# Fitting a nanobody to a helix and strand of a hydrogenase subunit

The surface this nanobody covers is formed mainly by a helix and a neighbouring β-strand, and it offers a mixture of hydrophobic side chains, charged groups and exposed backbone. It belongs to subunit B of an NADP-reducing hydrogenase from Bacillota, of which the sequence here may be a single domain.

Target sequence: MRTLEDLNKLRDKLQAEISIRERKQEITVNVSMGTCGIAAGARETMKTLIEEISSKNIKDIALTQTGCLGACQQEPLVQIQKGGEKVTYINVDQEKARQIVNRHLLEGKVIEQWTKPEE

Starting nanobody: QVQLVETGGGLVQAGGSLRLSCAASGSTSSIAVMGWFRQAPGKEREFVATIVWRNGLKYYADSVKGRFTISRDNGKNMVYLQMHSLKPEDTAIYYCAADDSVVAIEEEEFDYWGQGTQVTVSS

Predicted complex (target, then binder):
């Protein structure tokens, strides 16, 4: 007869597997908040993202702040990451932040004209 | 009149894990965001993580990203901070904080604070 211990081990394994899947499904949004970014308005960009994501009740989003990402003229930078896919937007003011939430996060559509060229 | 009570602090070895809990009581219906700040000896209190109550939007400091996970239980008015891969630099008093505005992110923007719980990470 299988015991309560066997059921607990199965539960722990399943919870670990669910946690791994949940982390992979979570969208990470990174905002550059170093000195250059803050001078270019990154705090307002961050607050606009929080407000828009919350008002649209978008689930499974994690925001982080990062230091300077190198190019002050391109800040604020906003990176959207899901799984292995990463998109970086440049010069993201409050209006662009709203559009990124509504088009990219809600509809899954990258706004190519605002993306940072990758080499 | 919101009361926040932290539990789960303690002594842990570097590389270890710890889970903090924060219970909110009192007039909690207007709370929109809850989270964690920490203060190391001789330093100013710093942001760790917050979670928006209604939709679960998480916001992390860069220094804890990937190691800490914030979560909530709406039915119990509880917020949790799961800490993994702990480092001696994580040693601090951890404070639970809450506010009525979803856009509160700076220490000065939070109206409600707990008494704090000590986390000590030894080498």
């Amino acid at each position: 007869m299988r015991t309560l211990e066997d059921l607990n081990k199965l539960r722990d394994k399943l919870q670990a597997e669910i946690s791994i899947r949940e982390r992979k499904q979570e969208i990470t949004v990174n905002v550059s908040m170093g000195t250059c970014g803050i001078a270019a308005g990154a705090r307002e960009t961050m607050k606009t993202l929080i407000e828009e994501i919350s008002s649209k009740n978008i689930k499974d989003i994690a925001l982080t702040q990062t230091g300077c990402l190198g190019a002050c003229q391109q800040e604020p930078l906003v990176q959207i990451q899901k799984g292995g896919e990463k998109v970086t937007y440049i010069n993201v003011d409050q209006e662009k932040a709203r559009q990124i939430v509504n088009r990219h996060l809600l509809e899954g559509k990258v706004i190519e004209q605002w993306t940072k060229p990758e080499e | 009149q919101v009361q926040l009570v932290e539990t789960g602090g303690g002594l842990v070895q570097a590389g270890g894990s710890l889970r903090l809990s924060c219970a909110a009581s009192g007039s909690t219906s207007s709370i929109a965001v809850m989270g964690w700040f920490r203060q190391a000896p001789g330093k100013e209190r710093e942001f760790v993580a917050t979670i928006v109550w209604r939709n679960g939007l998480k916001y992390y400091a860069d220094s804890v990203k990937g190691r800490f996970t914030i979560s909530r239980d709406n039915g119990k008015n509880m917020v949790y901070l799961q800490m993994h891969s702990l480092k001696p630099e994580d040693t601090a008093i951890y404070y639970c904080a809450a506010d009525d505005s979803v856009v509160a992110i700076e220490e000065e923007e939070f109206d409600y604070w707990g008494q704090g719980t000590q986390v000590t990470v030894s080498s």

Every structure and binding outcome described here comes from computational prediction, with nothing measured. Residues are numbered sequentially along each chain, so the nanobody does not follow an antibody numbering scheme. Each round modifies the reference, meaning the best design so far, and is compared with it. The starting nanobody is the first reference.

## Round 1: K58R

The binder's K58, in CDR2, forms a salt bridge with target E26, rests against A62 and makes backbone hydrogen bonds with I61 and L63. Does K58R weaken the interaction between the binder and the target?

No, the predicted interaction is essentially unaffected. Arginine keeps the salt bridge and the bond to L63, though the I61 and A62 contacts drop away. One long, positive side chain apparently serves about as well as the other, and the reference stays as it is.

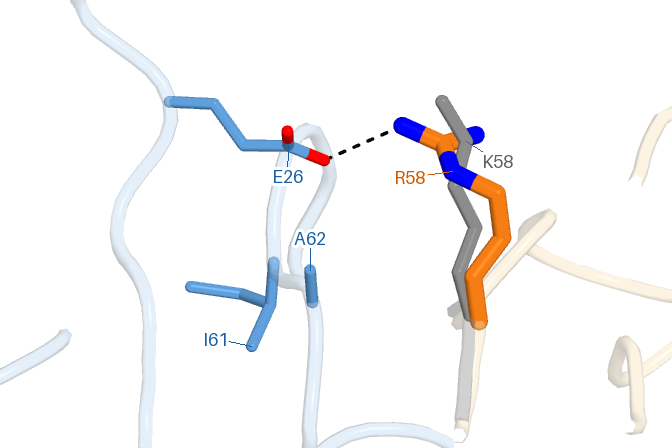
K58R beside target E26, I61 and A62, with the old side chain in gray, the new one in orange and target residues in blue. These views use one predicted model apiece and draw its polar contacts as dashes; the text follows the consensus of the predictions, so the two can differ.

## Round 2: V52S and V102W

The binder's V52 in CDR2 and V102 in CDR3 both just graze I50 and S54 on the target helix. Does pairing V52S with V102W help or hurt?

It hurts badly in the prediction. The serine only brushes target S54, while the tryptophan lies against that residue. A large ring may be hard to accommodate, or a small serine may leave CDR2 less supported, but the two effects cannot be separated. Neither substitution is kept.

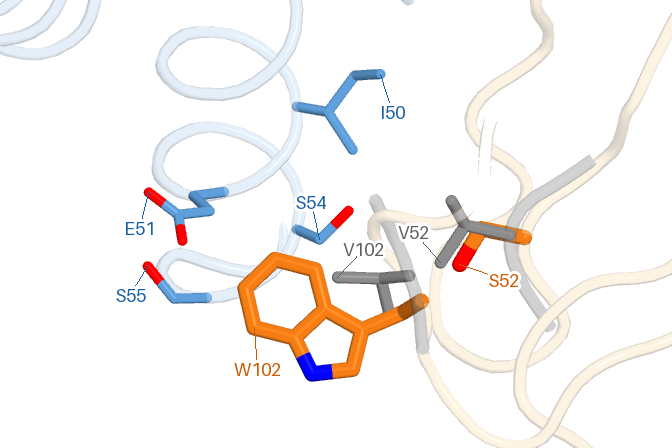
V52S and V102W with target I50, E51, S54 and S55.

## Round 3: L57S and Y59Q

In CDR2, the binder's L57 nestles among target I50, I53, I61 and L63, and its Y59 lies across target M46, L63, T64 and Q65. Do L57S and Y59Q together favour binding or disfavour it?

They strongly disfavour predicted binding, and the variant cannot be placed reliably on the target. Both substitutions put smaller polar groups against a largely hydrophobic surface, a plausible cause, although this round cannot divide the blame. The pair is dropped.

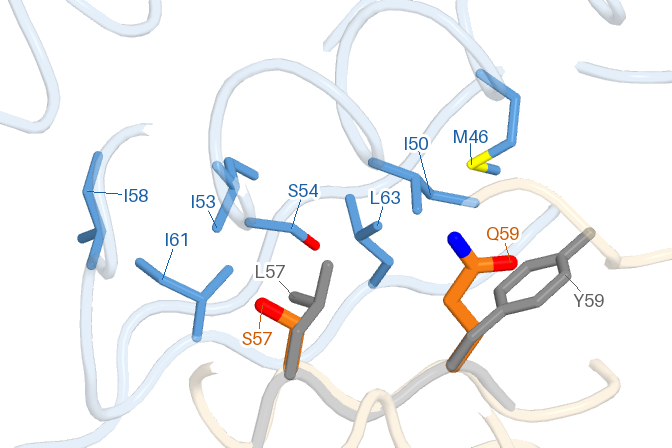
L57S and Y59Q laid onto the earlier design's pose, near target M46, I50, I53, I61 and L63.

## Round 4: Y59Q

Now the binder's Y59, with its contacts to target M46, L63, T64 and Q65, changes alone. Does Y59Q weaken the interaction?

Yes, it weakens the modelled interaction. Glutamine still reaches M46 and L63 and hydrogen-bonds to Q65. Binder F47 and D62 also gain contacts with Q65, but binder K58 loses its links to target E26 and I61. The new contacts apparently do not repay those losses and the removal of the ring's nonpolar surface, so tyrosine stays. The milder setback suggests that L57S adds to the damage in round 3.

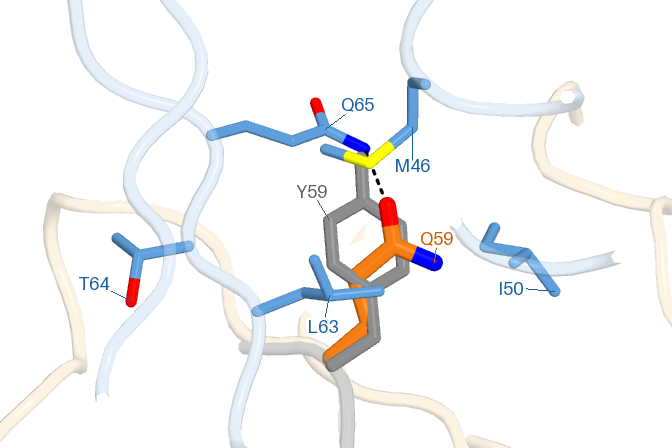
Y59Q among target M46, I50, L63, T64 and Q65.

## Round 5: E108H

The binder's E108 sits in CDR3 and makes no lasting contact with the target. Does E108H, which removes a negative charge, help or hurt?

Neither, according to the prediction. Histidine finds no stable partner either, and although nearby binder E106 now leans against target R43, no clear benefit follows. The position seems to contribute little to the interface, and the reference keeps its glutamate.

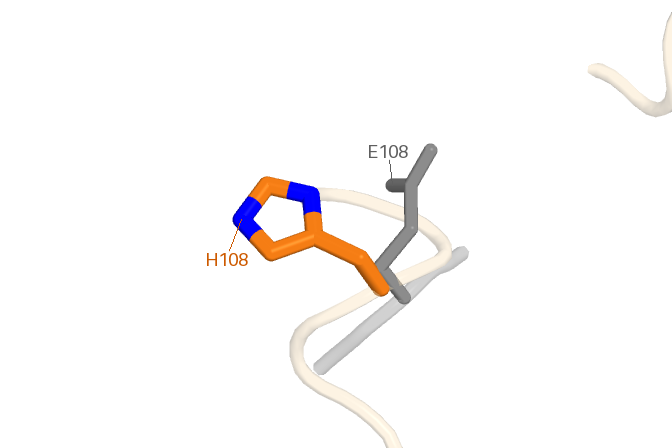
E108H, with no target residue close enough to be drawn.

## Round 6: R54K and Y59P

The binder's R54, in CDR2, hydrogen-bonds to the backbone of target S54, while its Y59 spans target M46 and the strand from L63 to Q65. Does combining R54K with Y59P favour binding or disfavour it?

It is predicted to disfavour binding severely, with no dependable bound arrangement. Proline is the likelier culprit on chemical grounds: it removes the ring and restricts the backbone between binder K58 and Y60, both of which pair with the target strand. R54K is not tested alone, however, so its share is unknown. Both are discarded.

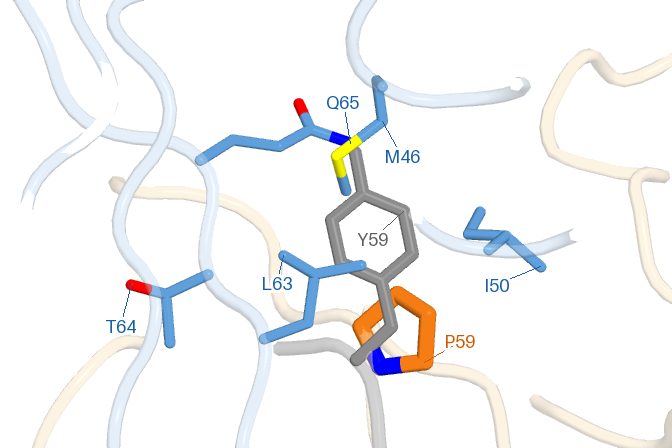
Y59P with target M46, I50, L63, T64 and Q65.

## Round 7: L57E

The binder's L57 sits where target I50 and I53, from the helix, meet I61 and L63, from the strand. Does L57E weaken the interaction?

Yes, the computed interaction is far weaker, and the nanobody no longer settles into a convincing position. Glutamate would have to give up its surrounding water to enter this hydrophobic pocket, whose side chains offer no compensating charge. This single substitution shows how much the model depends on position 57, and leucine remains.

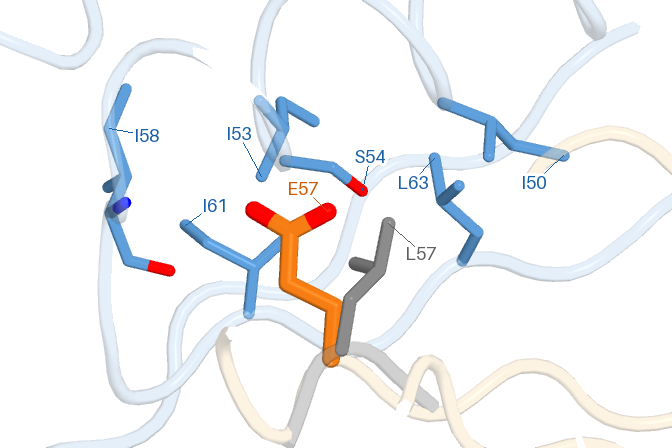
L57E laid onto the earlier design's pose, among target I50, I53, I61 and L63.

## Round 8: L57Y and V102T

Binder L57 occupies that pocket, whereas binder V102 only skims target I50 and S54. Do L57Y and V102T help or hurt?

They hurt predicted binding greatly, leaving the placement too uncertain to read new contacts. Tyrosine may be too long and rigid for a space that suits leucine, though the polar threonine could also contribute. The reference is unchanged.

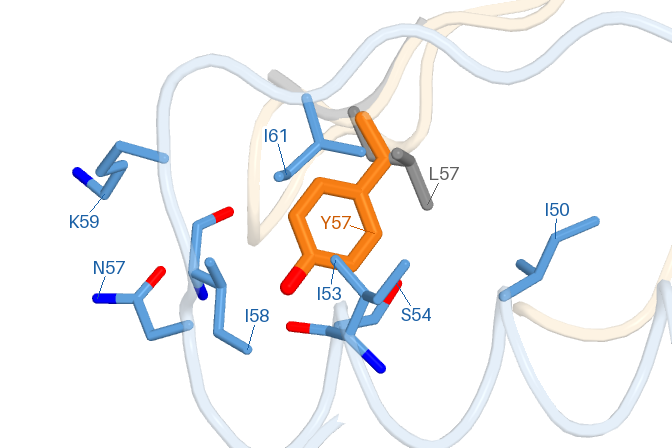
L57Y laid onto the earlier design's pose, near target I50, I53, S54 and I61.

## Round 9: L57M and V102T

The same binder positions change again, with flexible, nonpolar methionine replacing the leucine that touches target I50, I53, I61 and L63. Does L57M with V102T favour binding or disfavour it?

The pair disfavours it heavily in the model. Methionine reaches the isoleucines but misses L63, and threonine skims the helix as valine does. Binder V103 gains contact with target I50, but binder K58 loses its links to E26 and I61, and binder Y60 its backbone bond to Q65.

A poorer fit in the pocket may disturb the adjoining strand pairing. Yet V102T is present in both this round and the previous one, so it could also be responsible. Neither substitution goes forward.

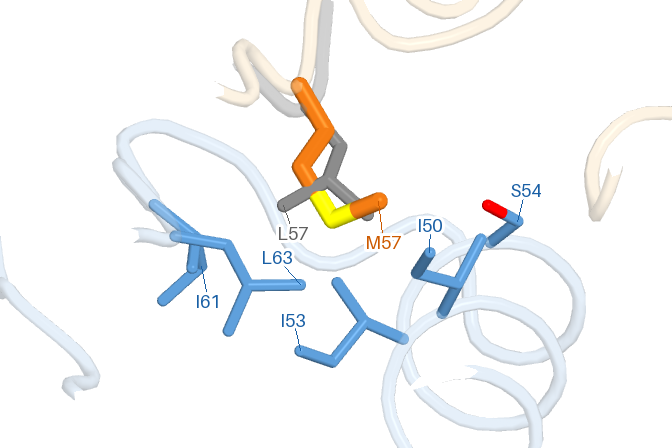
L57M with target I50, I53, S54, I61 and L63.

## Round 10: V52T

The binder's V52 makes only glancing contact with target I50 and S54. Threonine has the same branched shape, with a hydroxyl in place of a methyl group. Does V52T weaken the interaction?

No, the predicted interaction tightens. T52 merely brushes target S54, and binder N55 loses a hydrogen bond to the backbone of target I53, so the contacts do not explain the gain. The V52T design becomes the reference.

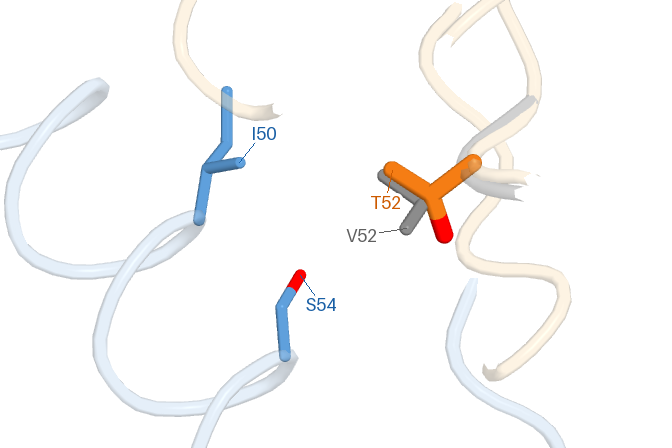
V52T beside target I50 and S54.

## Round 11: K58P

Binder K58 still has its salt bridge to target E26, its contact with A62 and its backbone bonds to I61 and L63. Does K58P help or hurt?

It helps, the prediction says. Proline keeps the A62 contact and the bond to L63, but with no charge and no backbone NH it gives up E26 and I61. Binder N55 also lets go of target I58 and K59. In exchange, binder F47 meets target Q65, binder D62 forms a backbone bond with Q65, and binder I105 reaches target M46.

Proline's ring may hold this segment in a shape suited to the strand, a benefit that could outweigh a salt bridge. K58P joins V52T in the reference.

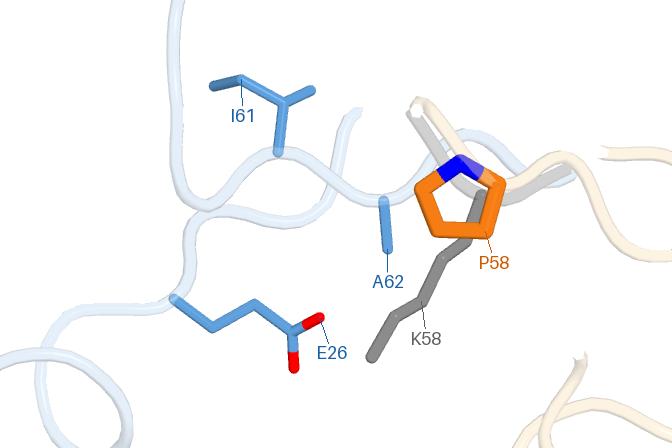
K58P with target E26, I61 and A62.

## Round 12: N55L and L57Y

In the current reference, the binder's N55 in CDR2 hydrogen-bonds to target S54 and rests against S54 and N57. Binder L57 remains in its hydrophobic pocket. Do N55L and L57Y favour binding or disfavour it?

They sharply disfavour computed binding, and no trustworthy complex emerges. Leucine cannot make asparagine's side-chain hydrogen bond, and tyrosine may crowd the pocket. Both variants carrying L57Y fare very poorly, which is suggestive, although neither isolates it. The pair is set aside.

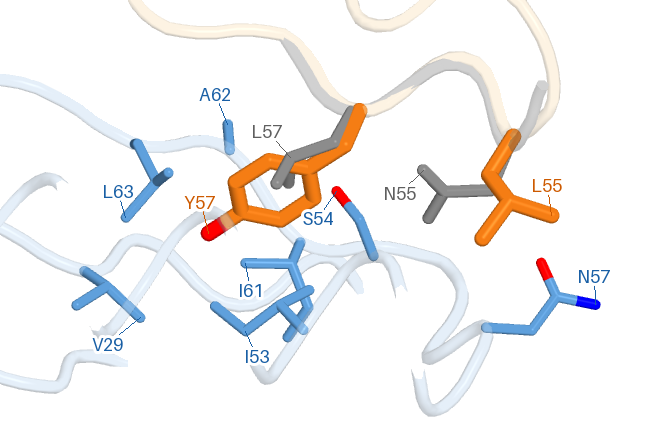
N55L and L57Y laid onto the earlier design's pose, near target I53, S54, N57, I61 and L63.

## Round 13: P58R and V103T

Binder P58 touches target A62 and bonds to the backbone of L63, while binder V103, in CDR3, lies against target K47 and E51. Do P58R and V103T weaken the interaction?

Yes, they are expected to weaken it. Threonine retains valine's contacts, and arginine restores the E26 salt bridge and the I61 backbone bond. Binder N55 regains its bond to target I58, but binder F47 leaves Q65. Losing proline's rigidity is a possible cause, though this pair alone cannot establish it. The reference stands.

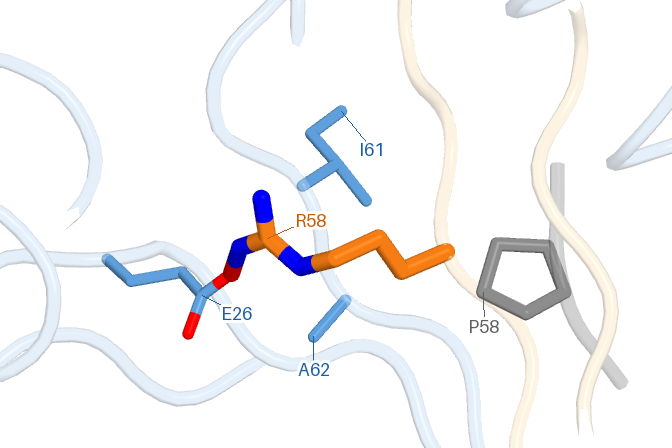
P58R beside target E26, I61 and A62.

## Round 14: P58R

This time V103 stays, and only the binder's proline, next to target A62 and L63, is replaced. Does P58R alone help or hurt?

It hurts in the model, so V103T is not needed to explain the previous setback. The links to target E26, I61 and I58 return, while binder F47 and D62 lose their contacts with Q65 and binder E106 fits less closely against target R43. Backbone shape at position 58 appears to matter more than charge pairing, and proline is retained.

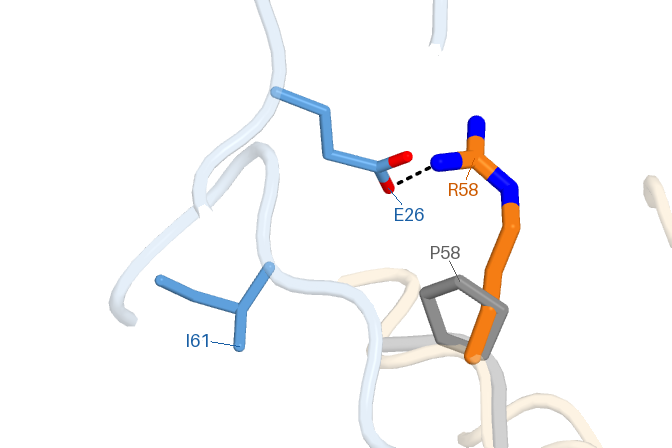
P58R near target E26 and I61, with the old binder laid onto the new pose.

## Round 15: E106D

The binder's E106, in CDR3, lies against target R43 and forms a salt bridge with it. Does shortening the side chain through E106D favour binding or disfavour it?

Neither, it seems from the prediction. Aspartate preserves both the close contact and the salt bridge, perhaps because the long arginine can adjust to a shorter partner. The reference keeps E106.

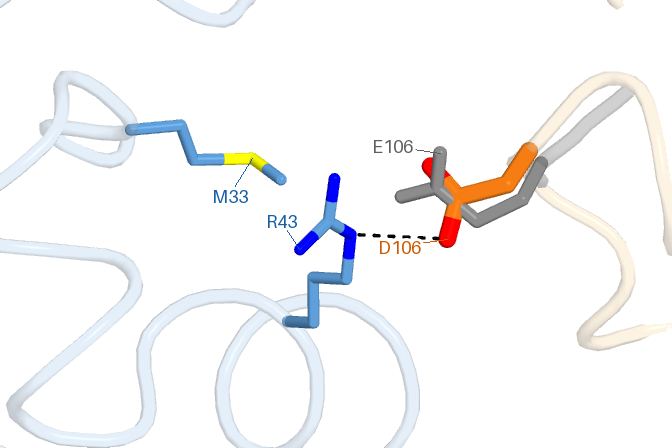
E106D with target M33 and R43.

## Round 16: Y59I and E106D

In the reference, binder Y59 touches target M46, L63, T64 and Q65 and also hydrogen-bonds to Q65, while binder E106 pairs with target R43. Do Y59I and E106D weaken the interaction?

No, the modelled interaction tightens. Isoleucine settles against target I50 and L63, and aspartate maintains the bridge to R43. Binder V103 also reaches I50, while binder Y60 loses touch with T64.

Because E106D alone makes little difference, Y59I probably supplies the gain, although a joint effect is possible. Its branched, nonpolar side chain seems to extend the hydrophobic cluster around binder L57, something polar glutamine or a constrained proline would do poorly. Both substitutions are carried forward.

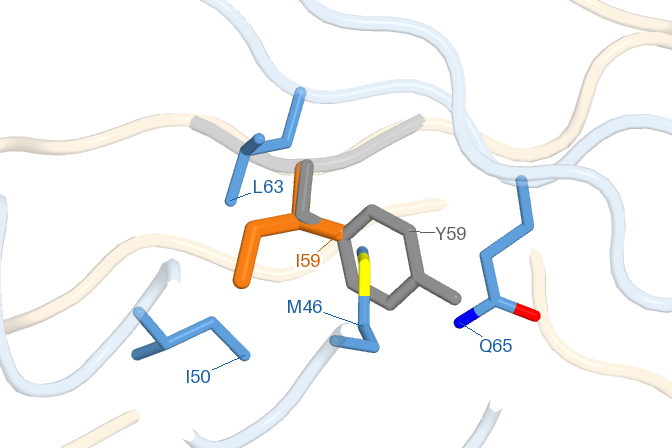
Y59I among target M46, I50, L63 and Q65, with the old binder laid onto the new pose.

## The resulting design

The best design overall carries V52T, K58P, Y59I and E106D. It is predicted to bind far better than the starting nanobody, and its interface is modelled with confidence.

Final nanobody: QVQLVETGGGLVQAGGSLRLSCAASGSTSSIAVMGWFRQAPGKEREFVATITWRNGLPIYADSVKGRFTISRDNGKNMVYLQMHSLKPEDTAIYYCAADDSVVAIDEEEFDYWGQGTQVTVSS

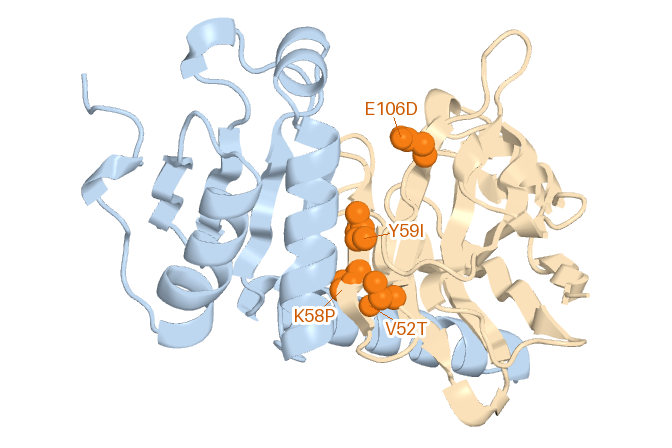
The whole final complex, with the target in pale blue, the binder in pale orange and the side chains that differ from the start as orange spheres.

## What this target wants from a binder

The predictions favour branched, nonpolar side chains between the target's helix and strand: leucine at binder position 57, against I50, I53, I61 and L63, and isoleucine at 59, against I50 and L63. Along the strand, they favour backbone pairing from binder P58, Y60 and D62 to target L63 and Q65, with proline preferred at 58. Binder F47 and K65 add framework contacts, and threonine is preferred to valine at 52 for reasons that remain unclear.

On the helix, the favoured design lays the nonpolar V103 and I105 of CDR3 over target M46, K47, I50 and E51. Acidic residues meet the positive charges there, with binder E109 facing K47 and either aspartate or glutamate at 106 facing R43.

The predictions argue against a negative charge at binder position 57, glutamine at 59, and trading the proline at 58 for a salt bridge. Serine, tyrosine or methionine at 57, proline at 59 and replacements at 102 also call for caution, though each appears only alongside another substitution.